An aromatic loop residue, a phenylalanine, lies amid an arginine-rich site on our target, a flavin reductase like domain-containing protein.

Target sequence: MTGATQLLRHGFAQFPSGIVAVCGQGPDGRPVGMAVSTFVPVSLDPPLVGICLQDTSRTWRVLRSLPRLGVSILAAEQDAAARCLAAKDRDRFSGVDHSIRLGGAVVLDGASGWFECSLESEMSAGDHAFALLRVHEFETTDTPPLVFHRSGFDRLYALSH

Starting minibinder, 80 residues: SERERERREFLIEIFFMVAEGVDPDEIEARLKEYAKDPNPMVREAAKELLKALGDYFNGDTNPILAYHLLGREILDLLAQ

Backbone model:
């Protein structure tokens, strides 16, 4: 089991991925959010995107109850924000520049783009849930996105040569 | 210097464990060994990586993303 899981993780890492911040204004008025690498554009009409959340995610439990969510595509220079939003025991929004939209969606300033969304539907997908989100508004920029591929193996090769 | 070479070799070893998807408990155990290394540059880097590992793998982040973020931490240290 452990060896097969290790091989599968390695296999999944071959696919290049971006990272999004999924954020909203919590019940106490403060931002709540998490980093997600499982963003997928799904449909143009209706406009839909998808994300995957661990079944045990306490942050998603809060986010899924909110009327609006911001989904921000993190820029290449926003890796610090990615680390903050992924961390367990940090103030996730300390040092993370963001804006709260009317209706409660939270988007990250400086992102490559963002989508203002609401939860359309959700289904079980193994150890995760697949959440389908309806897009209400969006903005894009020319800022290059943050990309992960093979845990950065290509960068290691460049640093070694 | 010999200390800098040892630091690079340590970082490369851990990076390959991360890139191969080695269980986080095994990575943690290896880092704890290096946190006692005679070389202070290795000890300092190992302690930094132990903190990052705890931050990413004990949160509610997808495990694949946690590996990516830890890998990026290692590469950032290599670039110094």
């Amino acid at each position: 089991m452990t060896g097969a899981t290790q091989l599968l993780r390695h296999g999944f890492a071959q696919f290049p991925s971006g990272i999004v911040a999924v954020c909203g204004q919590g019940p106490d008025g403060r931002p709540v959010g998490m980093a997600v690498s499982t963003f997928v554009p799904v449909s143009l009409d209706p406009p839909l995107v998808g994300i995957c959340l661990q079944d045990t995610s306490r942050t998603w439990r809060v986010l899924r109850s909110l009327p609006r969510l911001g989904v921000s595509i993190l820029a290449a220079e926003q890796d610090a924000a990615a680390r903050c939003l992924a961390a367990k025991d940090r103030d996730r929004f300390s040092g993370v520049d963001h804006s709260i939209r009317l209706g409660g969606a939270v988007v990250l300033d400086g992102a490559s783009g963002w989508f203002e969304c609401s939860l359309e539907s959700e289904m079980s997908a193994g150890d995760h849930a697949f959440a389908l989100l309806r897009v209400h508004e969006f903005e894009t920029t020319d800022t290059p996105p943050l990309v992960f591929h093979r845990s950065g193996f290509d960068r290691l090769y460049a640093l070694s040569h | 210097s010999e200390r800098e070479r040892e630091r690079r070799e340590f970082l490369i070893e851990i990076f390959f464990m991360v890139a191969e998807g080695v269980d986080p408990d095994e990575i943690e155990a290896r880092l704890k060994e290096y946190a006692k290394d005679p070389n202070p540059m290795v000890r300092e880097a190992a302690k930094e990586l132990l903190k990052a590992l705890g931050d990413y793998f004990n949160g509610d982040t997808n495990p694949i993303l946690a590996y990516h973020l830890l890998g990026r931490e290692i590469l950032d240290l290599l670039a110094q």

Every structure here is computed, and every verdict on binding is a prediction from a modeled interface, not a measurement. That phenylalanine is target Phe148. Mutations always belong to the binder, and each candidate is compared with the current lead, initially the starting design.

Might Gly59Asp, in the loop between binder helices 3 and 4, be expected to weaken binding? No; the candidate is predicted to bind far better. Glycine only grazes target Ala86 and Lys88. Aspartate forms a salt bridge with target Arg58 and rests against Thr56, while its backbone hydrogen-bonds to Gln54, Thr56 and Ser57. Both complementary charge and a better-seated loop plausibly contribute. This candidate becomes the current lead.

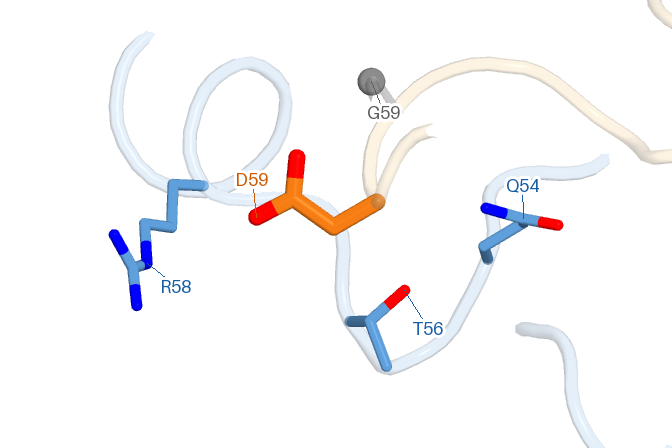
Gly59Asp near target Gln54, Thr56 and Arg58, with the old binder laid onto the new pose, the old residue gray, the new one orange and the target's residues blue. Throughout, dashed lines are the polar contacts of just the one model drawn; some don't hold up in repeat predictions, and the text doesn't count them.

Would Arg3Glu in helix 1, Met41Lys in helix 3, and Ile64Met and His68Arg in helix 4 together mature affinity? No, predicted affinity stays about flat. Positions 3 and 41 have no lasting contact with the target in either form. Met64 keeps the packing against target Arg9 and Phe12 and adds Ala13. Arg68 stays on target Phe148 and gains hydrogen bonds to Ser17 and the backbone of Ala13 and Phe15. Meanwhile, binder Asp55 loses its salt bridge to target Arg90. The lead is unchanged.

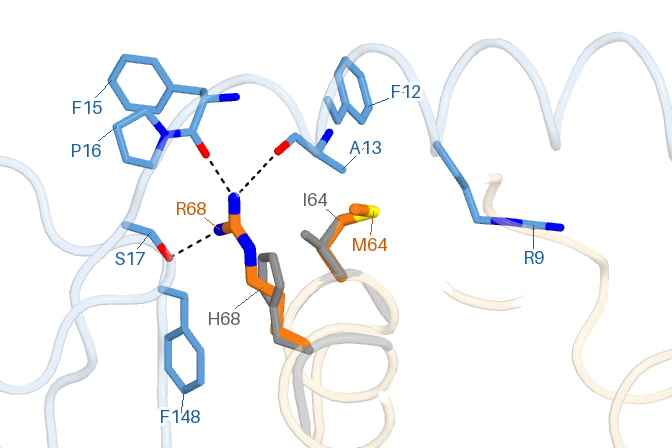
His68Arg and Ile64Met beside target Arg9, Phe12, Ala13, Ser17 and Phe148.

Do Ile12Arg and Phe15Leu in helix 1, Tyr56Glu in helix 3 and Asp59Asn in the loop make a better binder? No, a far worse one is predicted, and it cannot be placed reliably on the target. In the lead, Ile12 is peripheral, binder Phe15 lies against target Ser151, Phe153 and Leu156, and Tyr56 against target Arg83 and Ala86. Losing those rings could hurt, as could losing the charge facing target Arg58, but the effects cannot be separated.

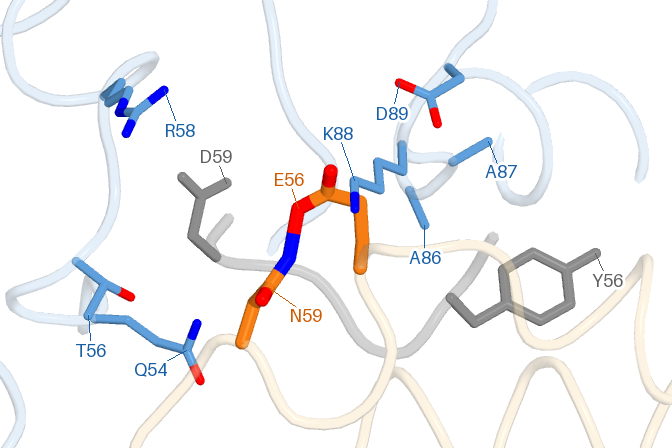
Asp59Asn and Tyr56Glu laid onto the earlier design's pose, near target Gln54, Thr56, Arg58 and Ala86.

True or false: Glu20Ser, at the end of helix 1, changes predicted binding very little? True. Glutamate only skims target Gln6 and His10. Serine hydrogen-bonds to Gln6 through its backbone, which suggests that the side chain matters little here. The lead keeps Glu20.

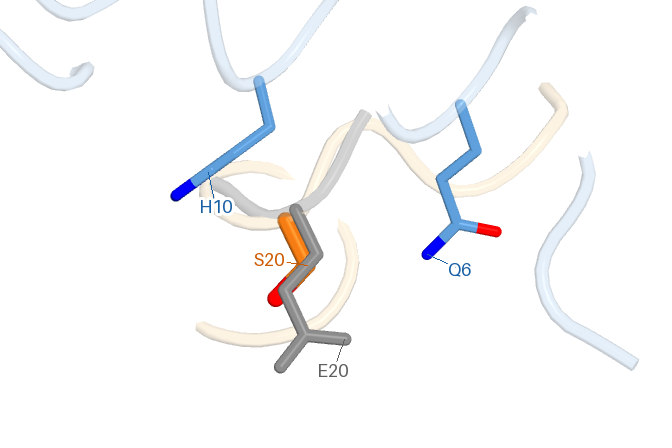
Glu20Ser beside target Gln6 and His10.

How does binding shift, if at all, with Pro63Glu at the start of helix 4? It is predicted to shift upward. Proline hardly reaches target Gln54, whereas glutamate forms a salt bridge with target Arg9. The likely benefit is that a nearly idle position now answers a positive charge. This candidate, which also carries Asp59, becomes the current lead.

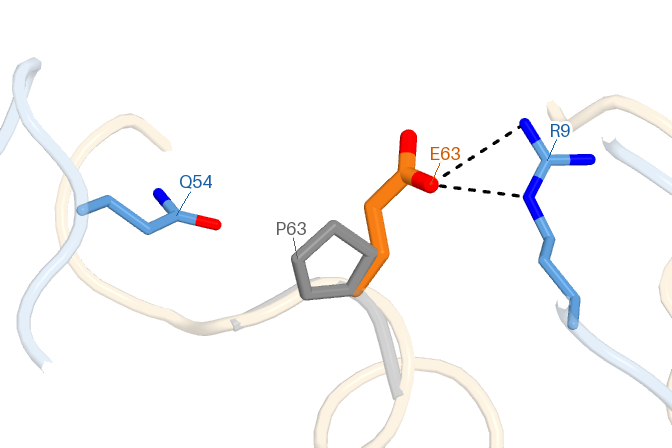
Pro63Glu with target Arg9 and Gln54.

Might His68Arg alone, in helix 4, be expected to bind more poorly? No; similar binding is expected. In this lead, histidine touches target Ala13, Phe148 and His149 and hydrogen-bonds to the backbone of Ser151. Arginine keeps Phe148 but bonds instead to target Ser17 and the backbone of Ala13 and Phe15. The exchange appears roughly even, and the lead stands.

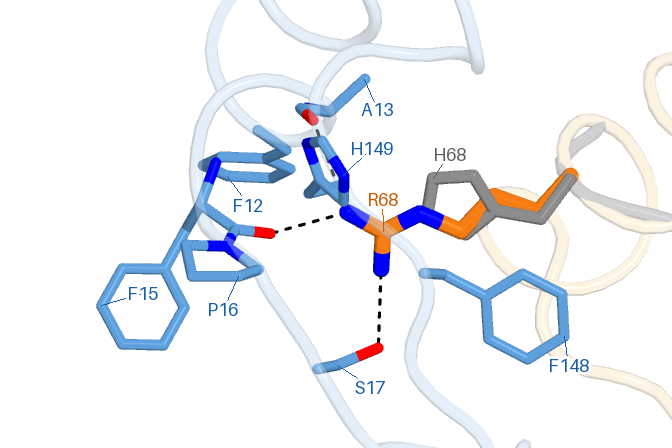
His68Arg among target Ala13, Phe15, Ser17, Phe148 and His149.

Would Asp60Asn, in the loop before helix 4, count as an affinity-maturing mutation? No, it erodes predicted affinity. Asparagine has nearly the shape of aspartate and preserves the hydrogen bonds to target Ser57, Arg58 and Thr59. Being neutral, however, it forfeits the salt bridge with target Arg92. Packing also shifts, and binder Asp59 loses its backbone bond to target Ser57, but the missing charge is the simplest explanation. Asp60 stays.

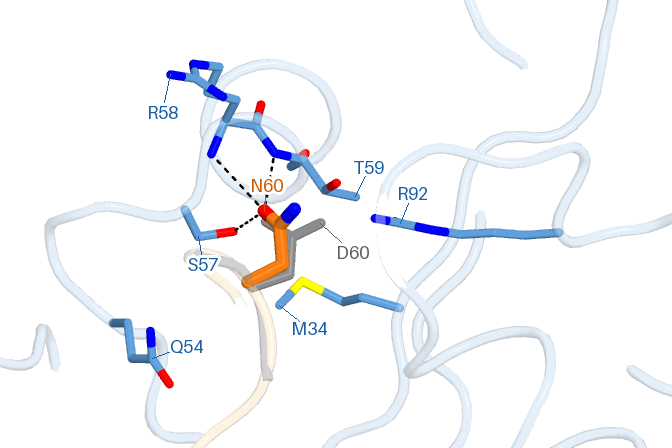
Asp60Asn near target Met34, Ser57, Arg58, Thr59 and Arg92.

Do Phe16Tyr in helix 1, Asp59Glu in the loop, and His68Arg and Arg72Glu in helix 4 make a better binder? Yes, they are predicted to. Tyr16 covers target Phe153 and Leu156 as phenylalanine does, and Arg68 repeats its earlier hydrogen bonds. The longer Glu59 leans on target Arg58 and makes a salt bridge that Asp59 no longer shows in the lead. Arg72 pairs with target Asp79 but sits near the like charges of Arg83 and Arg155; Glu72 pairs with Arg155 instead.

Better charge matching is a reasonable inference, especially as His68Arg alone changes little, but no single mutation can take the credit. All four pass into the current lead.

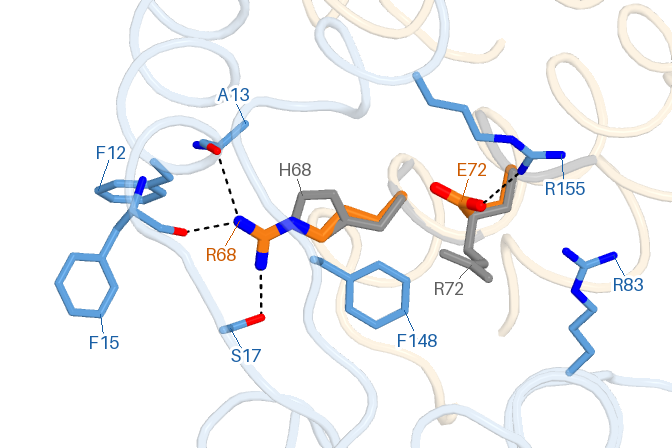
His68Arg and Arg72Glu with target Ala13, Ser17, Arg83, Phe148 and Arg155.

True or false: Leu65Arg, in helix 4, changes binding very little? False; predicted binding deteriorates sharply, and no dependable bound arrangement emerges. Leucine nestles among target Ile19, Ala35, Ser37 and Phe148. This largely nonpolar pocket probably cannot accommodate a longer side chain or compensate for burying a charge. Leu65 stays.

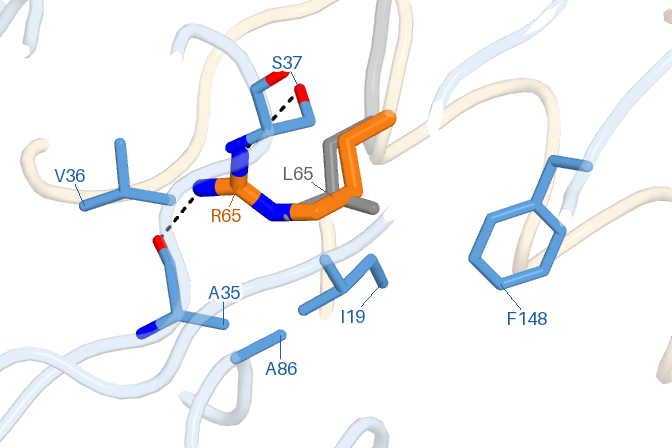
Leu65Arg with target Ile19, Ala35, Ser37 and Phe148.

Which way, if either, does binding move with Ala19Leu in helix 1? It is predicted to stay about level. Alanine touches target Phe153; leucine gives that up and makes a backbone hydrogen bond to target His10. Binder Phe15 also leaves Phe153, while binder Asp60 gains packing. The extra bulk seems merely to redistribute contacts, and the lead keeps Ala19.

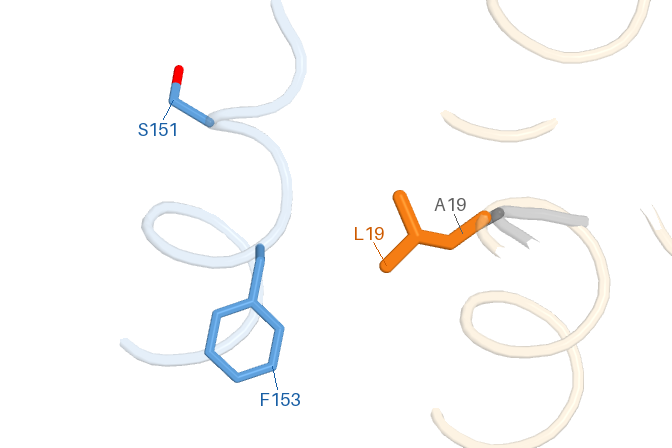
Ala19Leu beside target Ser151 and Phe153.

Might the Tyr16Thr candidate, altered in helix 1, be expected to bind more poorly? No; modeled binding is similar. Tyrosine lies against target Phe153 and Leu156, while the smaller threonine makes no persistent contact. The ring may be dispensable because binder Phe15 covers the same residues. Tyr16 remains in the lead.

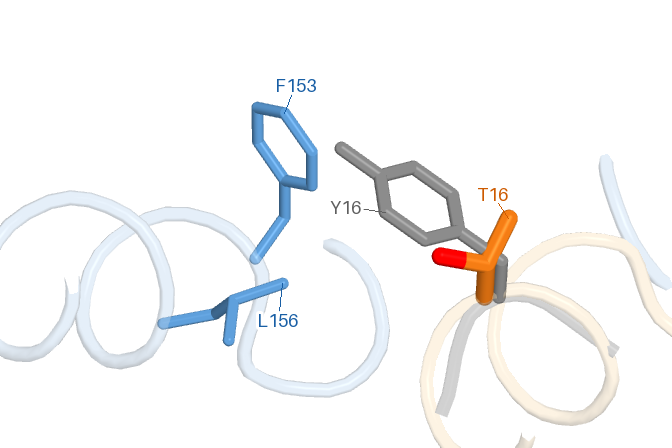
Tyr16Thr beside target Phe153 and Leu156.

Would Arg8Phe, earlier in helix 1, mature affinity? No, computed affinity is essentially flat. Arginine's hydrogen bond to the backbone of target Leu159 disappears, and phenylalanine finds no stable partner. A bond at the rim, where water competes, may be worth little. The lead keeps Arg8.

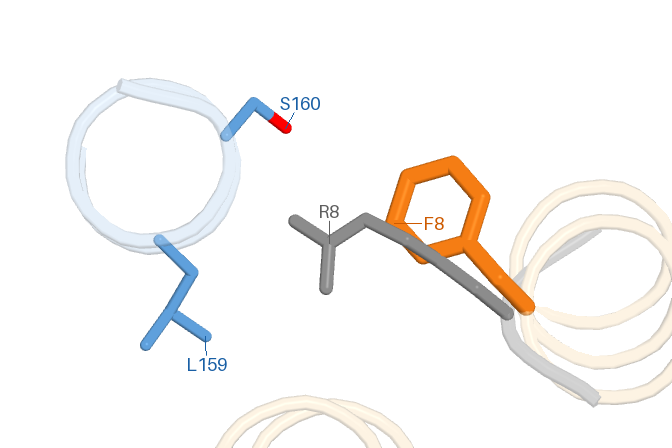
Arg8Phe near target Leu159 and Ser160.

Does Ile64Leu, in helix 4, make a better binder? No, it is predicted to be much the same. Both isomers sit against target Arg9 and Phe12, as methionine does in an earlier candidate. This surface seems to accept nonpolar side chains of several shapes. Ile64 is retained.

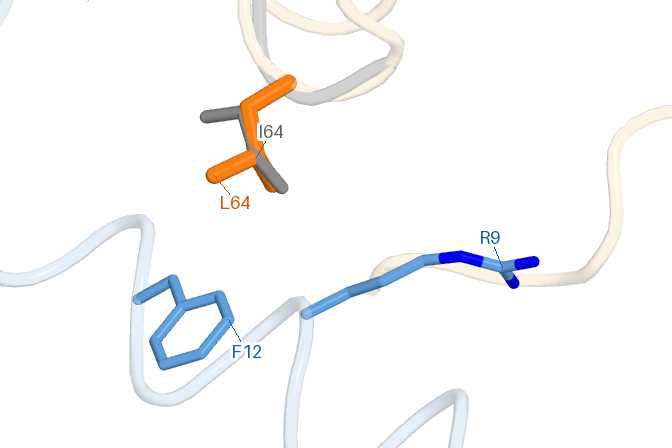
Ile64Leu with target Arg9 and Phe12.

True or false: Asn62Asp, just before helix 4, leaves predicted binding nearly unchanged? True. Asparagine hydrogen-bonds to target His128 and, through its backbone, to Gln54; aspartate simply rests against Gln54. The contacts do not explain why those losses cost so little. Asn62 stays.

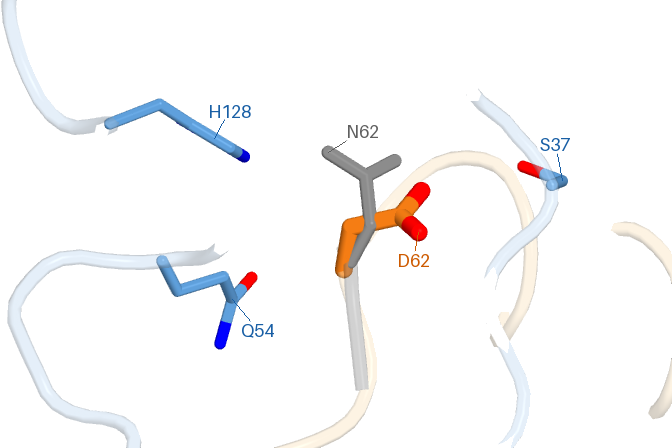
Asn62Asp near target Ser37, Gln54 and His128.

How does binding shift, if at all, with Glu20Arg in helix 1 plus Leu65Phe, Arg68Leu and Leu69Ile in helix 4? It is predicted to shift steeply downward. Position 20 loses its backbone bond to target Gln6. Phe65 still meets target Ile19, Ser37 and Phe148 but misses Ala35. Leu68 touches target Phe148 and Arg150 without arginine's hydrogen bonds, and Ile69 largely withdraws from Phe148. A disrupted fit around that ring is plausible, though the blame cannot be assigned to one mutation. The candidate is set aside.

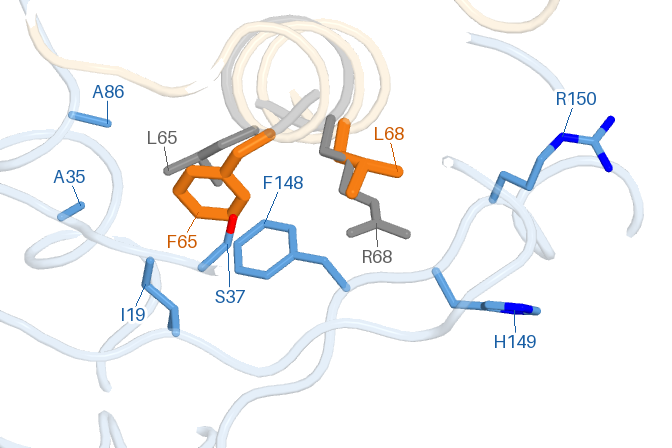
Leu65Phe and Arg68Leu among target Ile19, Ala35, Ser37, Phe148 and Arg150.

The best design overall carries Phe16Tyr, Gly59Glu, Pro63Glu, His68Arg and Arg72Glu. It is predicted to bind far better than the starting design, and its interface is modeled with confidence.

Final sequence: SERERERREFLIEIFYMVAEGVDPDEIEARLKEYAKDPNPMVREAAKELLKALGDYFNEDTNEILAYRLLGEEILDLLAQ

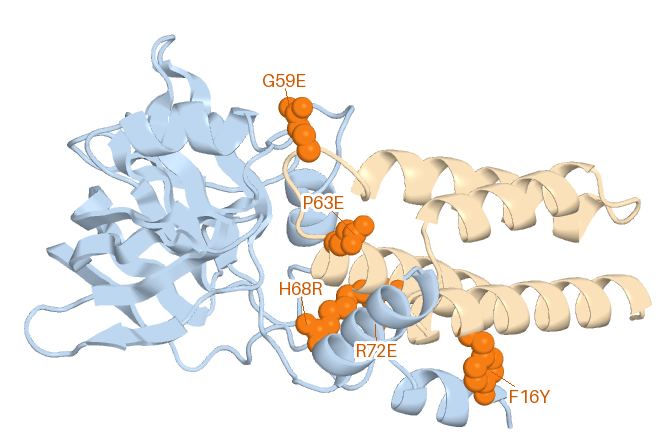
The final complex, with the target pale blue, the binder pale orange and side chains that differ from the start shown as orange spheres.

The predictions favor acidic side chains facing this target's arginines. Single mutations support binder position 59 opposite target Arg58, position 60 opposite Arg92 and position 63 opposite Arg9. Binder Glu72, Glu73 and Asp76 extend the pattern around target Arg83 and Arg155, though none is tested alone. Placement appears to matter, since an acid at position 62 finds no salt bridge and brings no gain.

They also favor keeping the nonpolar fit around target Phe148: leucine at binder position 65 and, less certainly, leucine at 69, with a hydrogen-bonding histidine or arginine at 68. The binder's aromatic Phe15 and Tyr56 look worth preserving, although that evidence comes from a combined change. Positions 8, 16, 19, 20 and 64 tolerate the substitutions tried. The changes to avoid are arginine at 65, a neutral replacement for Asp60, and reshaping several residues around Phe148 at once.